Researcher: The target is a DUF4248 domain-containing protein from Bacteroidaceae: MFDGLPEKGYICIKTKRTYMENFQIRSYGKSELALCYSPDITESAARRKLMRWIDRKPGLMGAMRAAGYNELSHTFLPLEVKLIVEALGEP

The starting antibody Fv, numbered sequentially along each chain, is: VH: QVQLVQSGAEVKKPGASVKVSCKAFGYTFTDYLIHWVRQAPGQGLEWVGWIIPLYNVTNYAQKFQGRVTMTRDTSISTAYMELSRLRSDDTAVYYCARSPVYTPAGPYLDYWGQGTMVTVSS VL: DIQMTQSPSSVSASVGDRVTIACRASQSVGSKLNWYQQRPGKAPQLLIYAASRLQSGVPSRFSGSGSGTDFTLTINSLQPEDFATYYCQQSSSSPLTFGGGTKLEIK

Computed backbone of the complex, before any changes:
Amino acid sequence: MFDGLPEKGYICIKTKRTYMENFQIRSYGKSELALCYSPDITESAARRKLMRWIDRKPGLMGAMRAAGYNELSHTFLPLEVKLIVEALGEP
Amino acid sequence: QVQLVQSGAEVKKPGASVKVSCKAFGYTFTDYLIHWVRQAPGQGLEWVGWIIPLYNVTNYAQKFQGRVTMTRDTSISTAYMELSRLRSDDTAVYYCARSPVYTPAGPYLDYWGQGTMVTVSS
Amino acid sequence: DIQMTQSPSSVSASVGDRVTIACRASQSVGSKLNWYQQRPGKAPQLLIYAASRLQSGVPSRFSGSGSGTDFTLTINSLQPEDFATYYCQQSSSSPLTFGGGTKLEIK
């Protein structure tokens, strides 16, 4: 497998609660993680929605910046993903 | 008035664990990070890691990964650092210090606890 | 890891002197550089953050300058209470790292 898979188009598999333990803390594309939370809308809409949730959650953006958040990156790093799921819950 | 008050000195044997507490006063505990920094006798400062109390998220220096656990109890505004499998070179004063969670300048440690001496000796 | 190198390791000076302490990072840290003072037997105290911003309650005789890799702490008109060890610390990347310290002693 090459690293050529598009970051766009990844769809997080939503499962019952018994499968929630399969969500992995790892790097995610911002659109990839956004679609995990909102799978029924466009990548762009999902990403904007996720960023709005992050911005509104008390202290979360500050914590992500402490973890090294890069606004220009198209990925969340593992520590950033951990912060998001601790604050918002797993998708 | 902001204050961080740490638990008292500990004497441990190699292979044991130690847990140091850091109680916060005078500010909203969940609005700040808690860092842990140590200083061996006569030596400089070494960062151990931080915890974000609001979300219970930690980040440890690689040197301590697997031996350190940082926790907190937000109901009593207290952070904890536990270091396991102690060795003689873990002998140090362990400080807690806070930093603002939201800062474009990166973390800075604006208030420090008084320090907890941990001595590891046979 | 970003290594922080302080110089000198110690300096002897008199009350009223101007003292400068240098700190060099092994790679750019931008302005994410802090300075601390540690008096014997005491916890460190923040003096300067973001390279040049004075912490509340710190006397104006302390100043910081620099960006990137090279930073300076300056103490104008040294006072008796300034005899301590000074540390720089970078906050650009994990792990946070400190310089080795500069001990300031009275002549």

Modeller: Every structure and binding effect here is computed rather than measured.

Researcher: Heavy-chain L54 grazes target P58 and G59, while heavy-chain Y55 hydrogen-bonds to the target's P58 backbone and contacts its L60, L83, E86 and A87. With L54->I + Y55->F, would the binder hold on more firmly?

Modeller: No, less firmly, by prediction. No reliable pose emerges, so contacts cannot explain the loss.

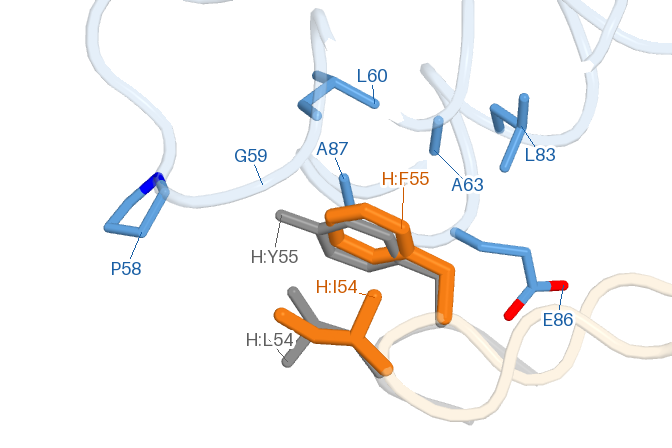
Heavy-chain L54->I + Y55->F, old side chains gray and new orange, with target residues including P58, L60 and L83 in blue. The close-ups each come from a single predicted structure, whose polar contacts are dashed; a bond that most other predictions lack is treated as absent in the text.

Researcher: Heavy-chain Y102 touches target G62 and R65, hydrogen-bonding to the latter. What is your verdict on heavy-chain Y55->F + Y102->D?

Modeller: Very favourable; predicted binding rises sharply, making this the best design so far. F55 loses the backbone hydrogen bond and nestles among target G59, L60, A63, L83 and A87, while D102 forms a salt bridge with target R65. Both the nonpolar fit and the charge pairing plausibly help, but neither is isolated.

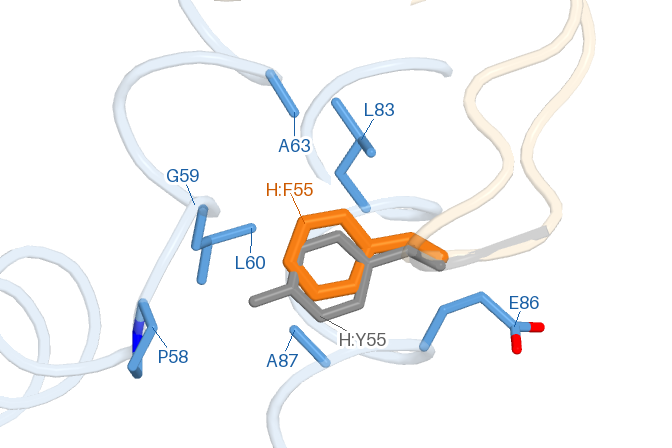
Heavy-chain Y55->F beside target G59, L60, A63, L83 and A87.

Researcher: Heavy-chain L33 rests on target A66, and heavy-chain F55 now occupies that nonpolar patch. Would L33->F + F55->Y give a stronger or weaker binder?

Modeller: Neither; predicted binding is comparable, and the edits are not kept. F33 reaches target A63 as well as A66, and Y55 regains its hydrogen bond, but heavy-chain I52 loses target A63 and L83. Gains and losses may cancel.

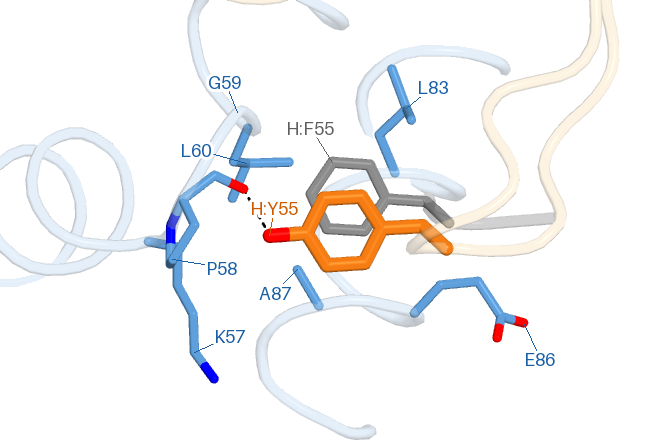
Heavy-chain F55->Y beside target P58, L60, E86 and A87.

Researcher: How does heavy-chain L33->S, at that same contact with target A66, alter recognition?

Modeller: Predicted recognition worsens greatly. Serine makes no lasting contact, and heavy-chain I52 loses target L83. This position probably needs nonpolar bulk, perhaps partly to support neighbouring side chains.

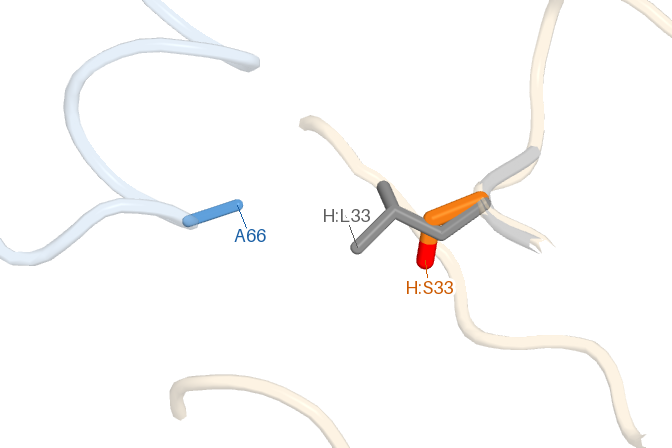
Heavy-chain L33->S beside target A66.

Researcher: Heavy-chain V57 lies against target L79, K82, L83 and E86, next to the patch under heavy-chain F55. Would F55->Y + V57->I tighten the hold?

Modeller: No, the predicted hold is far weaker, with no dependable pose. Since tyrosine is tolerated in another pairing, crowding by isoleucine is possible, though unproven.

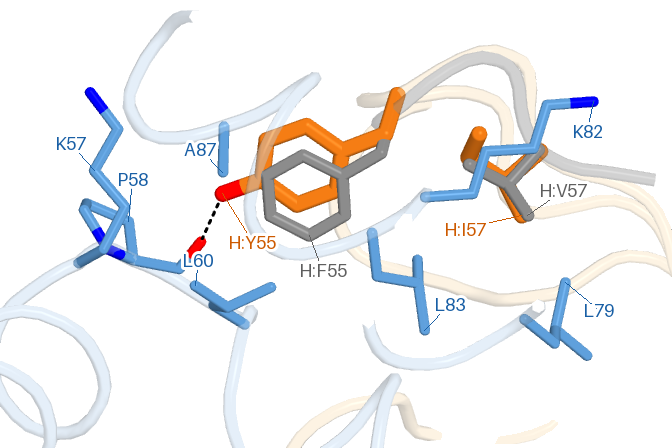
Heavy-chain F55->Y + V57->I beside target P58, L60, L79, K82 and L83.

Researcher: Heavy-chain D102 touches target G62 and pairs with target R65. How would you judge heavy-chain F55->Y + D102->E?

Modeller: Very unfavourable; computed binding drops steeply. Y55 bonds to the target's P58 backbone but lacks phenylalanine's contacts with target G59, A63 and L83. E102 trades the salt bridge for a hydrogen bond to the target's G59 backbone, suggesting that length matters as well as charge.

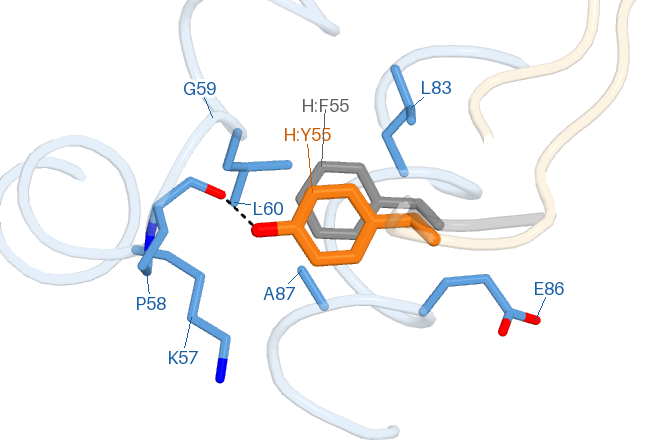
Heavy-chain F55->Y beside target K57, P58, L60 and A87.

Researcher: Heavy-chain V57->M + D102->S replaces the valine against target L83 and the aspartate paired with target R65. Stronger or weaker?

Modeller: Much weaker in the predictions, with no trustworthy pose. Serine cannot form a salt bridge and methionine may be too long, so either could be responsible.

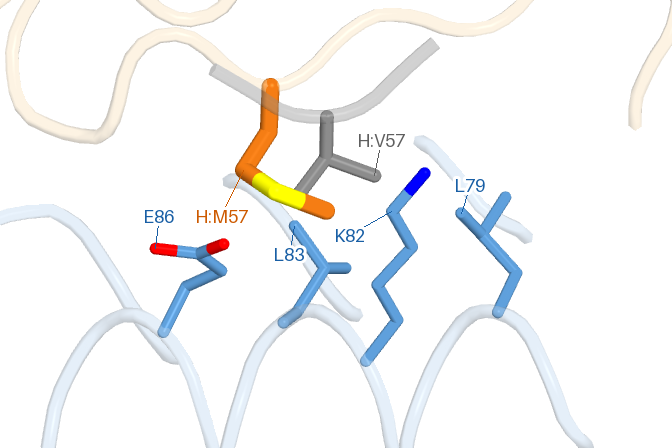
Heavy-chain V57->M beside target L79, K82, L83 and E86.

Researcher: Heavy-chain V101 sits on target G62 and A63. What does V101->L do to recognition?

Modeller: Predicted recognition improves, and the edit is carried forward. Leucine keeps both contacts and adds target G59, although heavy-chain I52 loses target L83. Glycine and alanine leave the surface open, and the longer side chain probably covers it better.

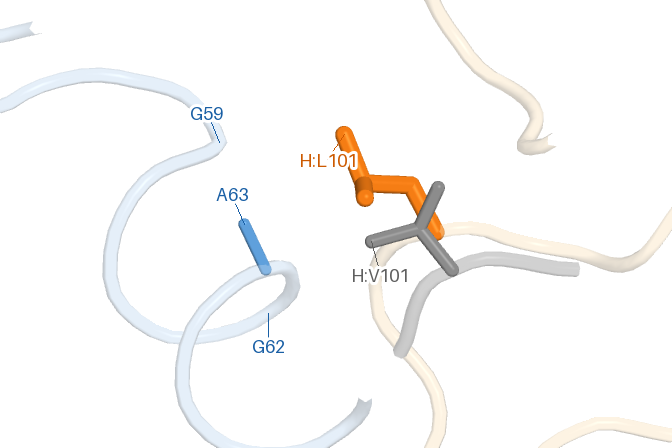
Heavy-chain V101->L beside target G59, G62 and A63.

Researcher: Heavy-chain N59 touches target L79. Would N59->Y make the binder grip more firmly?

Modeller: No, it is expected to grip less firmly than the best design so far. Tyrosine still touches target L79, so the contacts do not explain the decline.

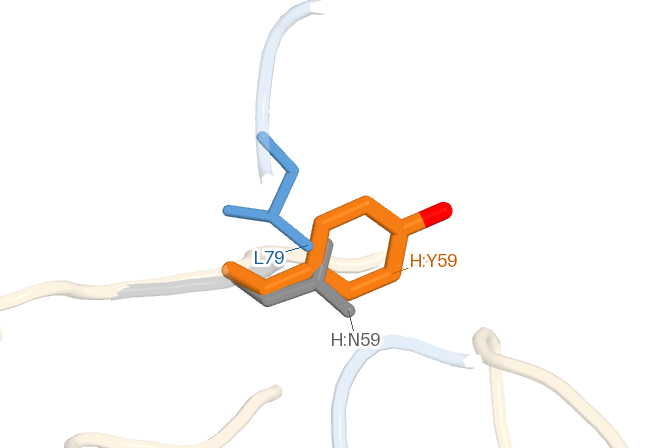
Heavy-chain N59->Y beside target L79.

Researcher: Heavy-chain W50 covers target A67 and L79, and heavy-chain D102 supplies the salt bridge. What is the verdict on W50->E + D102->S?

Modeller: Strongly unfavourable; predicted binding plunges and the pose is uncertain. Placing a charge against nonpolar residues and removing the partner of target R65 could both be costly.

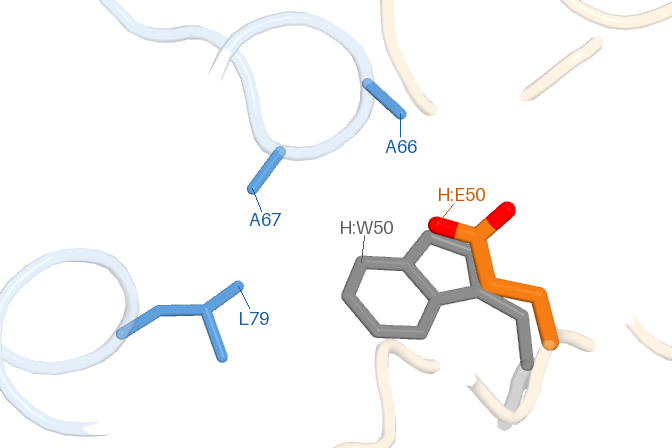
Heavy-chain W50->E beside target A66, A67 and L79.

Researcher: Heavy-chain F55->V + D102->T changes the residues facing target L60 and R65. Is that binder stronger or weaker?

Modeller: Far weaker, as modelled, and without a settled pose. Valine may underfill the ring's space, and threonine lacks the negative charge; their effects cannot be separated.

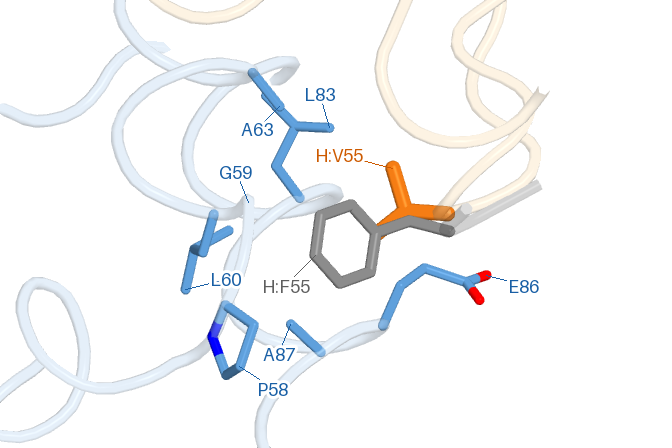
Heavy-chain F55->V beside target G59, L60, A63, L83 and A87.

Researcher: Heavy-chain L33 contacts target A66, whereas heavy-chain P107 has no consistent target contact. How does L33->I + P107->L affect recognition?

Modeller: Predicted recognition improves, and both edits join the best design so far. I33 only brushes target A66, but L107 and heavy-chain W50 now press against it. The pair may enclose that alanine's methyl group better, though neither edit can take sole credit.

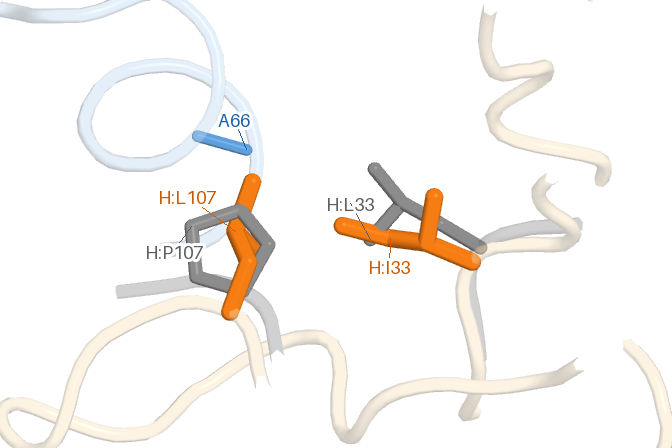
Heavy-chain L33->I + P107->L beside target A66.

Researcher: Neither heavy-chain N56 nor heavy-chain L109 steadily touches the target. Would N56->G + L109->F give a firmer hold?

Modeller: No, the predicted hold is about as firm as before, so neither is kept. Both positions stay off the target, which may explain the indifference, although heavy-chain L54 gains contact with target G59.

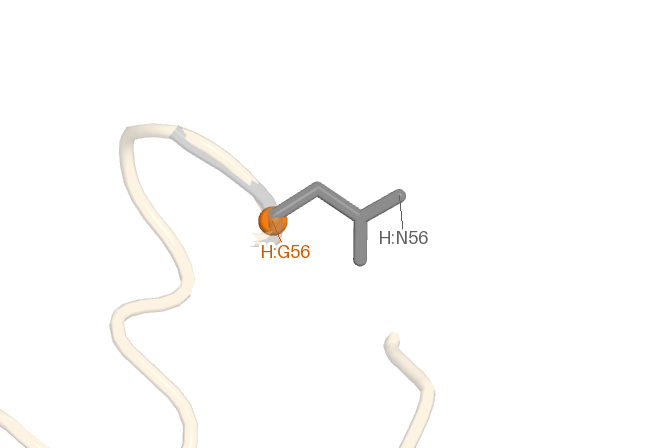
Heavy-chain N56->G, with no target residue close enough to draw.

Researcher: Heavy-chain I52 leans on target A63. How would you rate I52->V?

Modeller: Neutral; computed binding is flat, and isoleucine stays. Valine still reaches target A63, which may suffice. The salt bridge from heavy-chain D102 disappears without an evident penalty, a caution against crediting that bond too heavily.

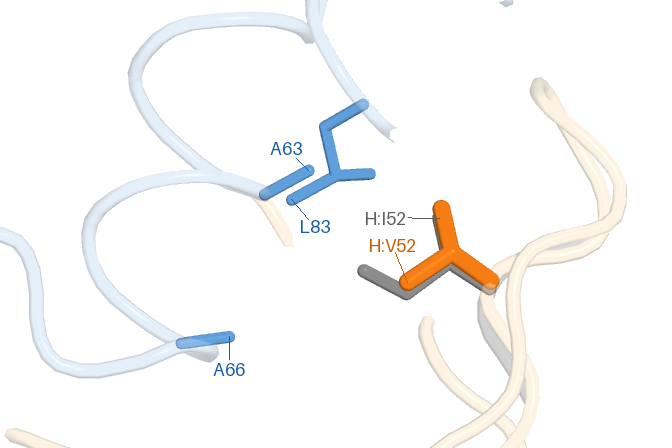
Heavy-chain I52->V beside target A63, A66 and L83.

Researcher: Heavy-chain L107 meets target A66, while light-chain S93 makes no stable target contact. Would heavy-chain L107->N + light-chain S93->N be stronger or weaker?

Modeller: Weaker, by prediction. Heavy-chain N107 only skims target A66, heavy-chain W50 loses it, and light-chain N93 stays off the target. Reduced nonpolar cover of the alanine is the likelier cause, though the edits come together.

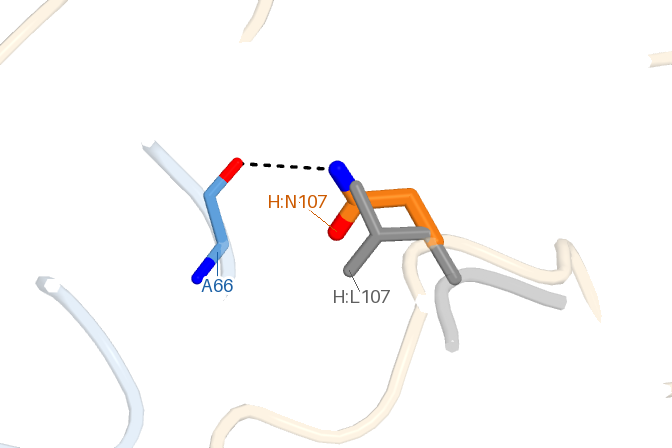
Heavy-chain L107->N beside target A66.

Researcher: Heavy-chain L54 lightly touches target P58 and G59, and heavy-chain F55 fills the patch around target L60. How does L54->I + F55->K change recognition?

Modeller: Predicted recognition worsens sharply, and no pose is reliable. Burying lysine's charge there is probably costly, but L54->I appears only in weakened variants and may contribute.

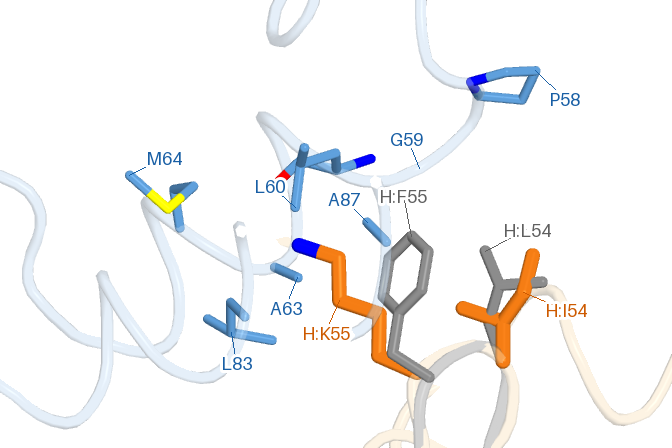
Heavy-chain L54->I + F55->K laid onto the earlier design's pose, beside target P58, G59, L60, A63 and L83.

Researcher: Which design is best overall?

Modeller: The one carrying heavy-chain L33->I + Y55->F + V101->L + Y102->D + P107->L, predicted to bind far better than the start, with a confidently modelled interface: VH: QVQLVQSGAEVKKPGASVKVSCKAFGYTFTDYIIHWVRQAPGQGLEWVGWIIPLFNVTNYAQKFQGRVTMTRDTSISTAYMELSRLRSDDTAVYYCARSPLDTPAGLYLDYWGQGTMVTVSS VL: DIQMTQSPSSVSASVGDRVTIACRASQSVGSKLNWYQQRPGKAPQLLIYAASRLQSGVPSRFSGSGSGTDFTLTINSLQPEDFATYYCQQSSSSPLTFGGGTKLEIK

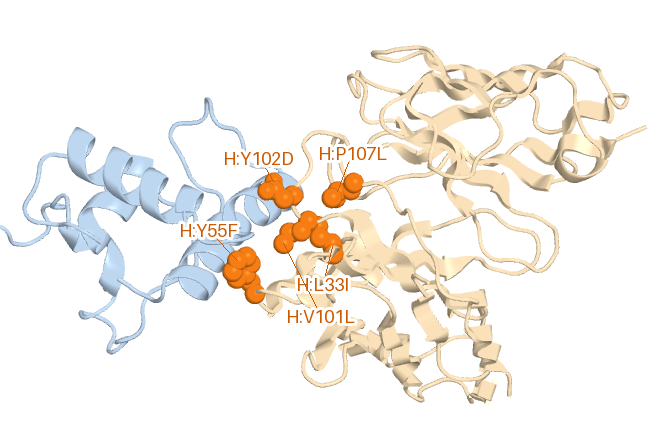
The whole final complex, target pale blue and binder pale orange, with side chains that differ from the start as orange spheres.

Researcher: What does this target want from a binder?

Modeller: The predictions favour nonpolar cover of its mostly helical surface. Heavy-chain F55 supplies a ring among target L60, A63, L83 and A87, and heavy-chain L101 reaches target G59 and A63. Heavy-chain W50 and L107 enclose target A66, with the tryptophan also covering target A67 and L79. Compact heavy-chain V57 lies against target K82, L83 and E86, and the short acidic heavy-chain D102 faces target R65.

They also favour nonpolar bulk at heavy-chain position 33 and accept isoleucine or valine at 52. The clearest heavy-chain choices to avoid are serine at 33 and tyrosine at 59. Less certainly, because the evidence comes from paired edits, they disfavour glutamate at 50, isoleucine at 54, valine or lysine at 55, larger residues at 57, replacing aspartate at 102, and asparagine at 107.